A tyrosine on one of the target's strands stands out at this site, offering its ring for packing and its hydroxyl for hydrogen bonding, beside a patch of leucines bordered by charged residues. The target is a Veillonella protein containing a mannose-6-phosphate isomerase type II C-terminal domain, and the binder is a helical minibinder of 75 residues.

Target sequence, possibly a single domain: MIELKTSSVKINEIVERPWGYYRVLEWQKNYVLKHIVISINSKISLQLHLLRNELWYVYSGTGLVTLDDLKFIICPDNIILIPRNHIHRLENISNTPLQILELQEGDYIDENDIIRIDDAYGRV

Starting binder: NLMTKEQAREVFERVLKALSKLIDPELAEKFTKEFYDFLEEQKDEEEVDEEDLITLLAKILRQVLMHMKEEAKKQ

In silico complex, binder last:
Amino acid sequence: MIELKTSSVKINEIVERPWGYYRVLEWQKNYVLKHIVISINSKISLQLHLLRNELWYVYSGTGLVTLDDLKFIICPDNIILIPRNHIHRLENISNTPLQILELQEGDYIDENDIIRIDDAYGRV
Amino acid sequence: NLMTKEQAREVFERVLKALSKLIDPELAEKFTKEFYDFLEEQKDEEEVDEEDLITLLAKILRQVLMHMKEEAKKQ
Repeated sequence: MIELKTSSVKINEIVERPWGYYRVLEWQKNYVLKHIVISINSKISLQLHLLRNELWYVYSGTGLVTLDDLKFIICPDNIILIPRNHIHRLENISNTPLQILELQEGDYIDENDIIRIDDAYGRV
Repeated sequence: NLMTKEQAREVFERVLKALSKLIDPELAEKFTKEFYDFLEEQKDEEEVDEEDLITLLAKILRQVLMHMKEEAKKQ
């Protein structure tokens, strides 16, 4: 059974991903709130977004952020701004789940606004 | 996960402290009222669903972002 997927978003529904899961807490045209949980030994791939900025608050766990050419560690209570058009990755480097409160903000938020980019490190 | 209302208050105070440089006292008081209203809305007298608390905290974060954008417009 194949269901036609639309742009509708179900609030509080767990959305499983290979790296963990997220749930949408609130969704409006110009912002989205998410709770993101990244499993141990997991990372969200390098990506960028054209239409939205993201603000991350670290609820628990420890992460390694790649933002363009920068890499830095994030810890509980840290707040990170990810501007649109900037390449980023978030990796859980702790032995507990990495939990992020994420605010997406822009003129129009689209869940398909993701450009995944291969990591330039390693053999190219 | 369930937590006590005391544990929930400790988490809220930690978050409010982390946000303190981004807000003014009026906004901090508003968030404090929202937190205590949230506690009163819990059905159990002593326990809080952590995912509901996380939801409240995310909504507060959004309000902080909106406040920061308004302050930036004032020069």

Binder helix 1 lies against target Y57, Y59 and D77, while helix 3 runs from target Y59 and R23 across the leucines to E105. All structures and outcomes here are computed, and no binding has been measured.

## Variant 1: E51->N

E51->N, early in helix 3, is predicted to be very helpful and becomes the running best. Both residues rest against target R23 and hydrogen-bond to it through the backbone, so the local contacts do not explain the gain. Elsewhere, binder V11 and L57 now meet target Y59, which may reflect better seating.

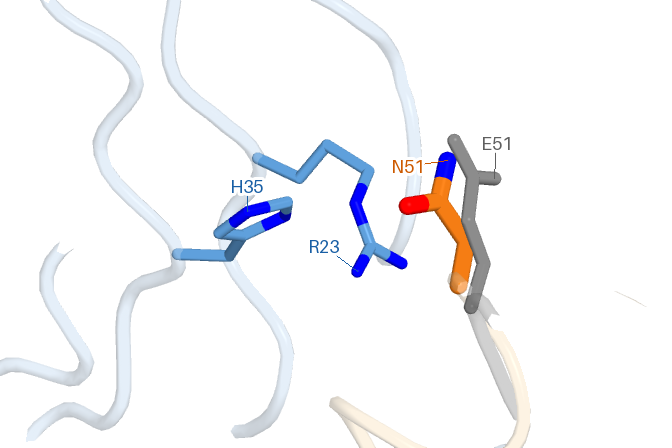
E51->N, with the old side chain in gray, the new one in orange, and target R23 and H35 in blue. Throughout, dashed lines are the polar contacts of just the one model drawn; the text goes by what most predictions agree on, which may be fewer bonds.

## Variant 2: I54->Y

I54->Y in helix 3 is computed to be unfavorable and is dropped. Isoleucine fits against target H35 and Y59, whereas tyrosine meets target L25. The pose shifts, and binder V11 and E50 lose target Y59, suggesting that the ring is too bulky for the original space.

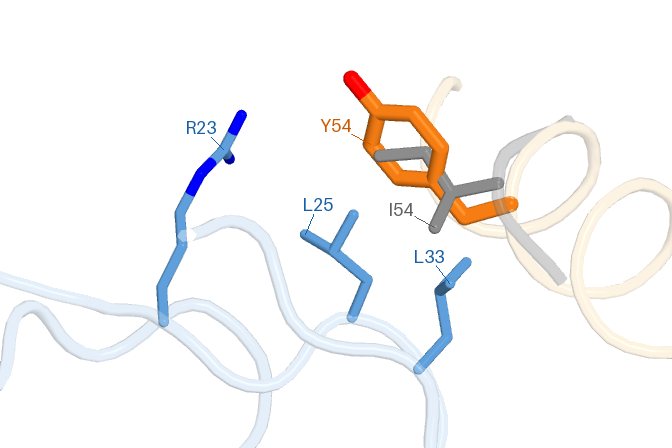
I54->Y near target R23, L25 and L33, with the old binder laid onto the new pose.

## Variant 3: V11->K + N51->E

Together, V11->K + N51->E are predicted to be harmful, and neither is kept. In helix 1, lysine retains valine's contact with target Y59 and adds hydrogen bonds to target Y57 and the Y59 backbone, plus a salt bridge to target D77. Binder position 51 keeps its contacts, but binder R14 and T55 lose hydrogen bonds to the target. New polar contacts do not guarantee a gain, though neither mutation can be blamed alone.

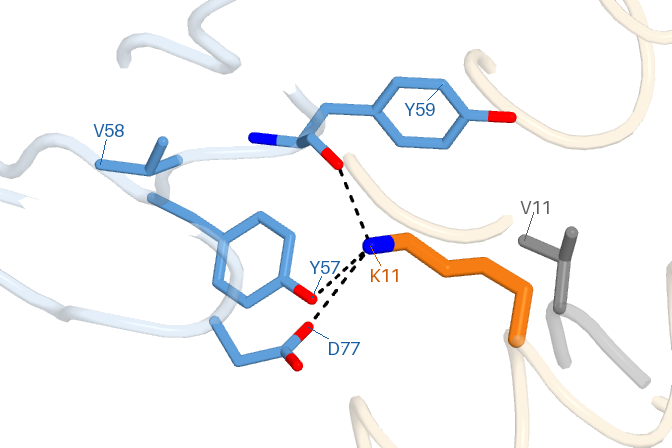
V11->K with target Y57, V58, Y59 and D77.

## Variant 4: R14->Y

The helix 1 mutation R14->Y is computed to be strongly unfavorable, so arginine stays. Arginine forms a salt bridge with target D77 and hydrogen-bonds to the target Y59 backbone, while tyrosine only grazes D77. Losing a flexible, positive partner for this acidic spot is the likely cost.

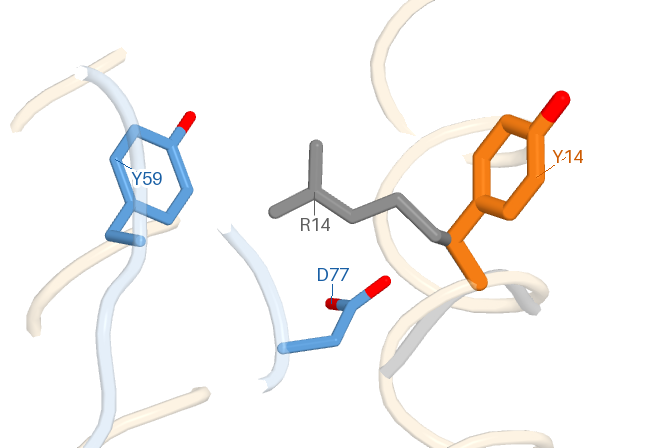
R14->Y with target Y59 and D77.

## Variant 5: L65->Y

L65->Y, late in helix 3, is predicted to be helpful and joins the running best. Tyrosine preserves leucine's packing against target L55 and L103 and also reaches target E105 with a hydrogen bond. A ring tipped with a hydroxyl seems to suit this boundary between nonpolar and charged surface.

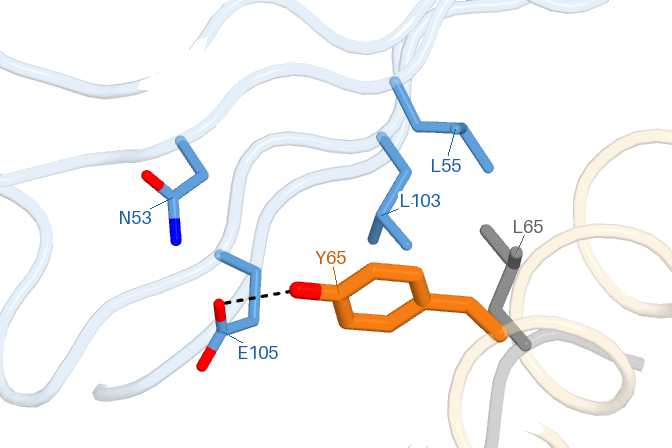
L65->Y with target N53, L55, L103 and E105.

## Variant 6: L19->F

In helix 1, L19->F is predicted to be harmless but is not adopted. Leucine only brushes target I79, while phenylalanine settles against both I79 and target Y57. The extra nonpolar contact brings no evident benefit.

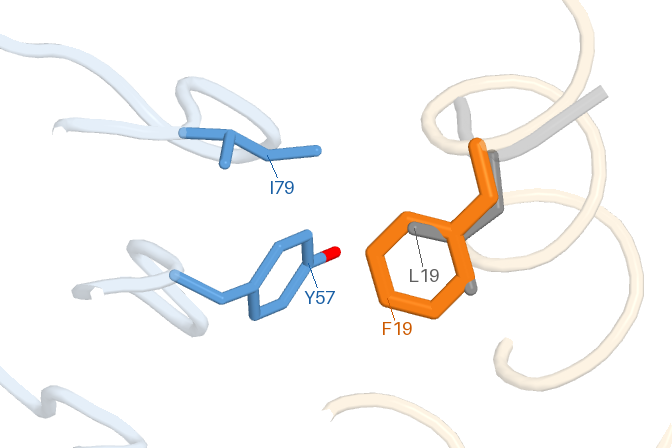
L19->F with target Y57 and I79.

## Variant 7: A18->E

A18->E in helix 1 is computed to be neutral, and alanine stays. Both residues touch target D77, but glutamate brings a like charge close to it. Solvent may screen the repulsion.

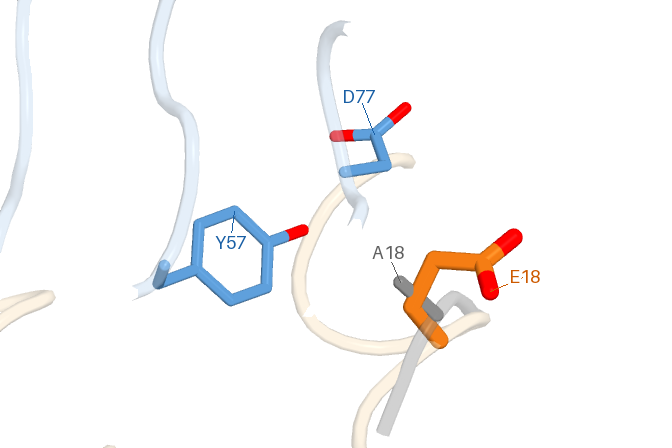
A18->E with target Y57 and D77.

## Variant 8: N51->D

N51->D is predicted to be harmless, leaving the running best unchanged. Aspartate, similar in size to asparagine, keeps the packing and backbone hydrogen bond with target R23 and adds a salt bridge. Pairing charges here apparently adds little.

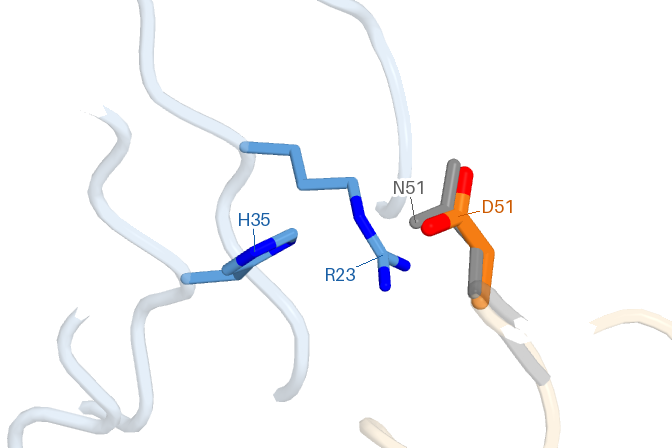
N51->D with target R23 and H35.

## Variant 9: N51->E + K59->N

The helix 3 pair N51->E + K59->N is computed to be neutral and is set aside. Glutamate trades the backbone hydrogen bond with target R23 for a salt bridge, while either residue at binder position 59 only skims target E26 and L33. Glutamate returns without an overall penalty, so its effect may depend on the surrounding sequence.

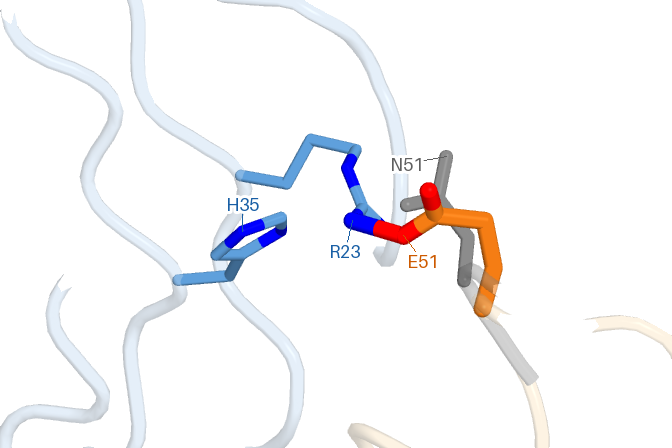
N51->E with target R23 and H35.

## Variant 10: V11->T

Predicted to be harmless, V11->T is not carried forward. Threonine has valine's branched shape and leans on target Y59 as valine does, which may be all this helix 1 position needs.

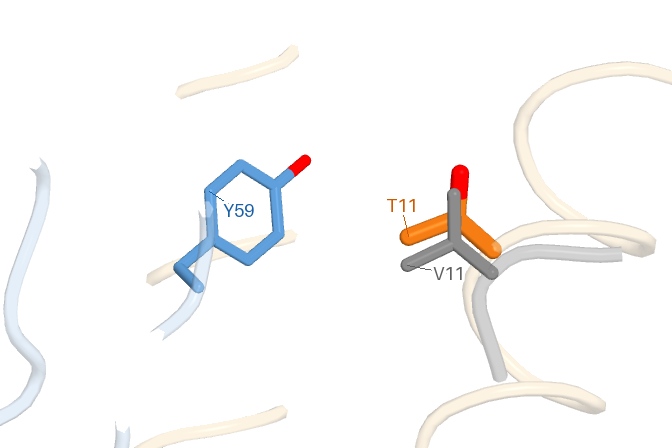
V11->T with target Y59.

## Variant 11: V15->A + I60->Q

V15->A + I60->Q is computed to be favorable, and both mutations enter the running best. Binder position 15 in helix 1 still touches target Y57, and position 60 in helix 3 has no lasting target contact before or after. Binder L22 gains target I79 and binder Y65 gains a hydrogen bond to target N53, while binder R14 loses its bond to the target Y59 backbone. The helices may settle differently, but neither mutation can be credited alone.

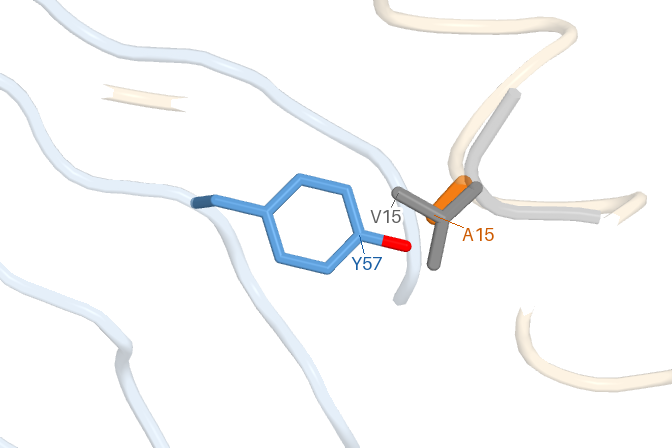
V15->A with target Y57.

## Variant 12: A58->T

A58->T, midway along helix 3, is predicted to be harmless and is not retained. Alanine contacts target L33, and threonine extends to target L25 and L101 as well. There appears to be spare room here, with little reward for filling it.

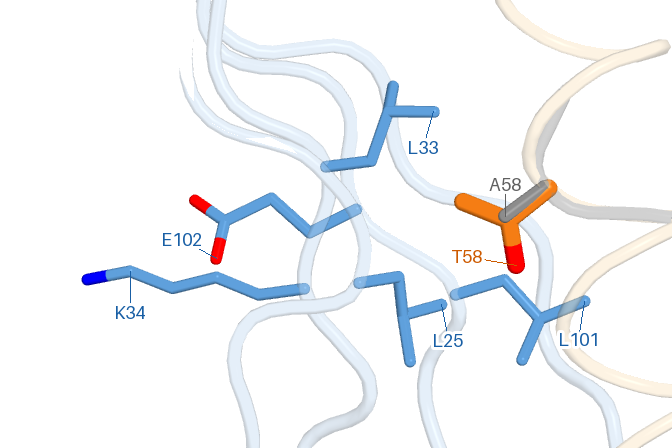
A58->T with target L25, L33, K34, L101 and E102.

## Variant 13: A28->T + Q63->E

The computed effect of A28->T + Q63->E is neutral, and the running best stands. Neither binder position, in helices 2 and 3 respectively, holds a consistent target contact before or after, which fits the result.

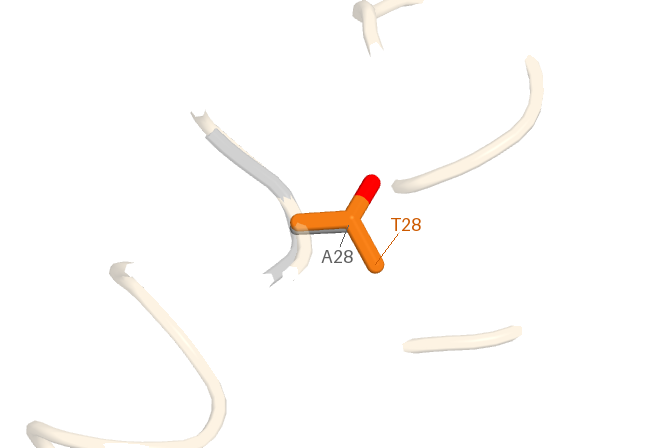
A28->T, with no target residue close enough to be drawn.

## Variant 14: A58->L

A58->L is computed to be neutral, so alanine remains. Leucine reaches beyond target L33 to L25, K34, L101 and E102. Binder L57 gains target L101 as binder L61 loses it, so the added bulk may partly redistribute packing without improving it.

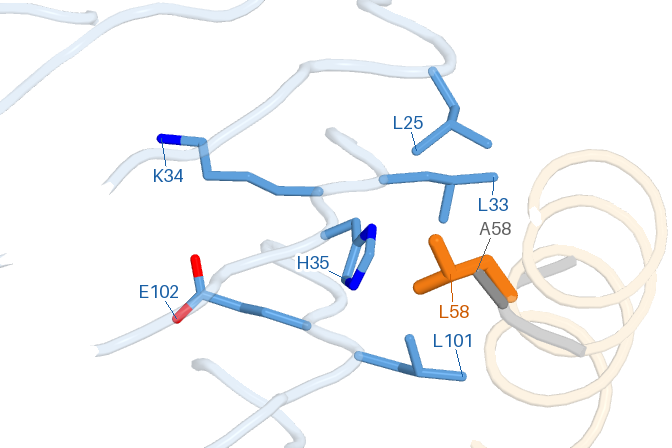
A58->L with target L25, L33, K34, H35, L101 and E102.

## Variant 15: A15->Y

A15->Y is predicted to be harmless and is left out. Tyrosine lies against target Y57, as alanine does. Since a large ring is tolerated, small size at this position is a doubtful explanation for the gain in variant 11.

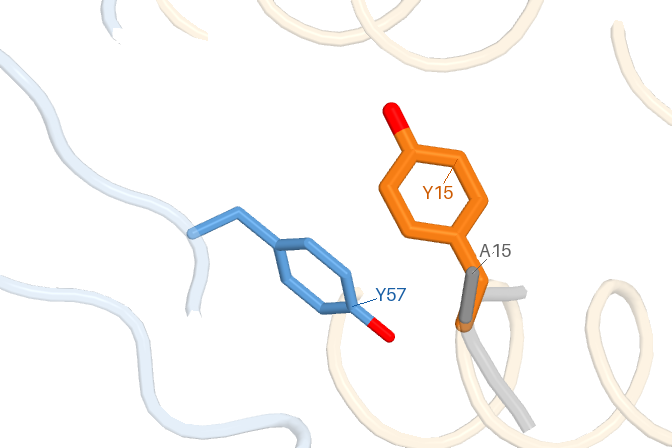
A15->Y with target Y57.

## Variant 16: K59->R

For K59->R the prediction is neutral, and lysine stays. Arginine exchanges lysine's contact with target L33 in the running best for a salt bridge to target E26, perhaps an even trade.

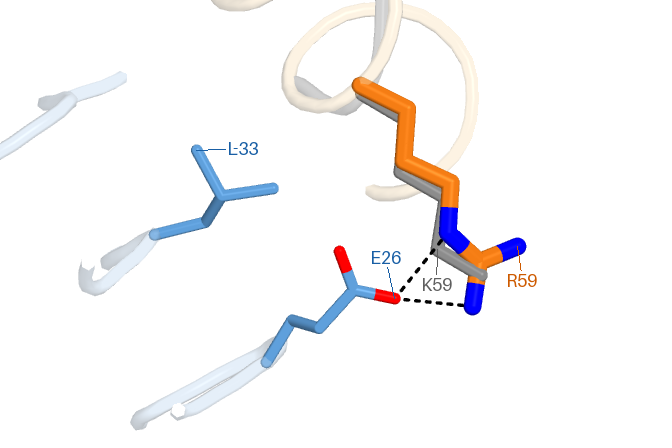
K59->R with target E26 and L33.

## Variant 17: Y36->E + R62->H

Y36->E + R62->H is predicted to be harmless, and neither mutation is kept. Binder position 36 in helix 2 has no persistent target contact in either form. In helix 3, histidine rests against target Y31 and L103 as arginine does, suggesting that a full positive charge is unnecessary there.

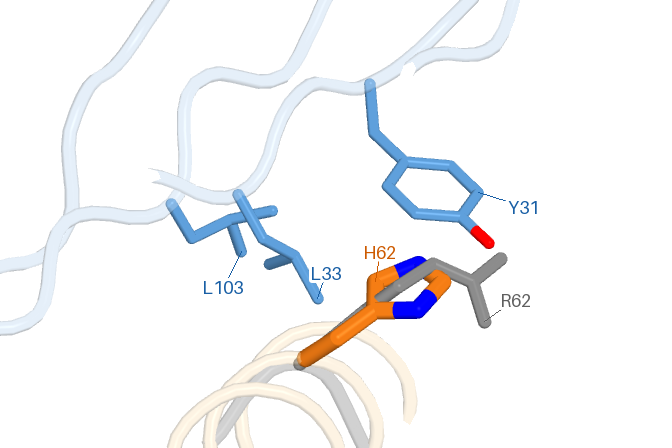
R62->H with target Y31, L33 and L103.

## Variant 18: K69->Q

K69->Q, toward the end of helix 3, is computed to be neutral and is not adopted. Lysine's salt bridge to target E105 disappears, and glutamine finds no regular partner. That bridge probably contributes little, as is common for ion pairs near solvent.

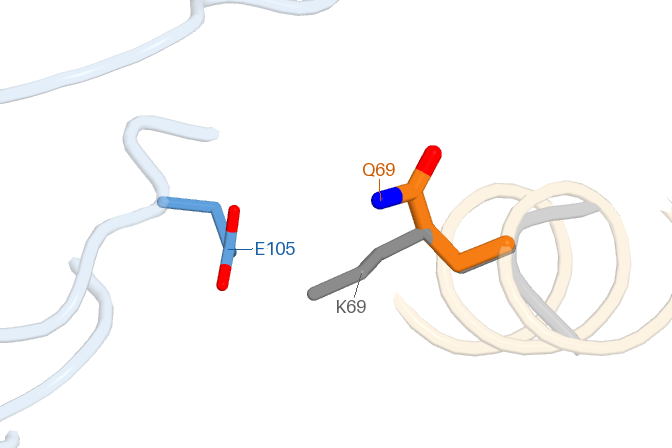
K69->Q with target E105.

## The overall best and what the target favors

The overall best is variant 11, carrying E51->N + L65->Y + V15->A + I60->Q. It is computed to be far more favorable than the start, and its interface is predicted with confidence.

Final binder: NLMTKEQAREVFERALKALSKLIDPELAEKFTKEFYDFLEEQKDEEEVDENDLITLLAKQLRQVYMHMKEEAKKQ

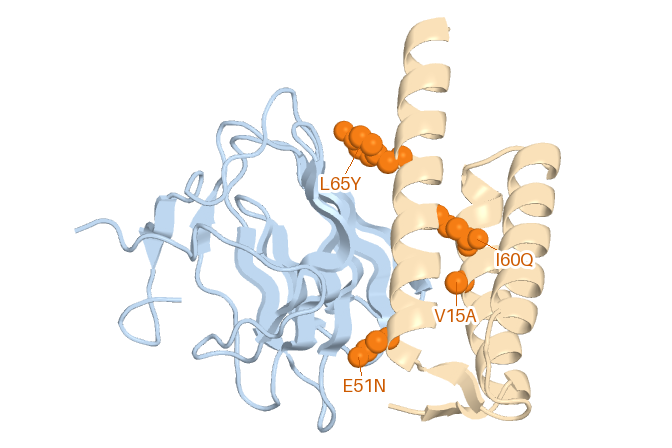
The final complex, with the target in pale blue, the binder in pale orange, and side chains that differ from the start as orange spheres.

The predictions favor a largely nonpolar face on helix 3, with binder I54, L57, A58 and L61 covering target L33, H35, L55, Y57, Y59 and L101. At one end, binder position 65 does better with tyrosine than leucine, packing against the target leucines while hydrogen-bonding to target E105 and N53. At the other, position 51 suits a short polar residue, asparagine or aspartate, beside target R23. Glutamate there is less dependable.

On helix 1, the predictions favor arginine at position 14 opposite target D77, with binder V11, A15, A18 and L22 supplying the surrounding packing. Binder positions 15, 19 and 58 accept larger side chains without benefit, and extra salt bridges from positions 51 and 59 bring no gain. The clearest things to avoid are replacing binder R14 with an uncharged ring and putting a bulky aromatic in place of binder I54.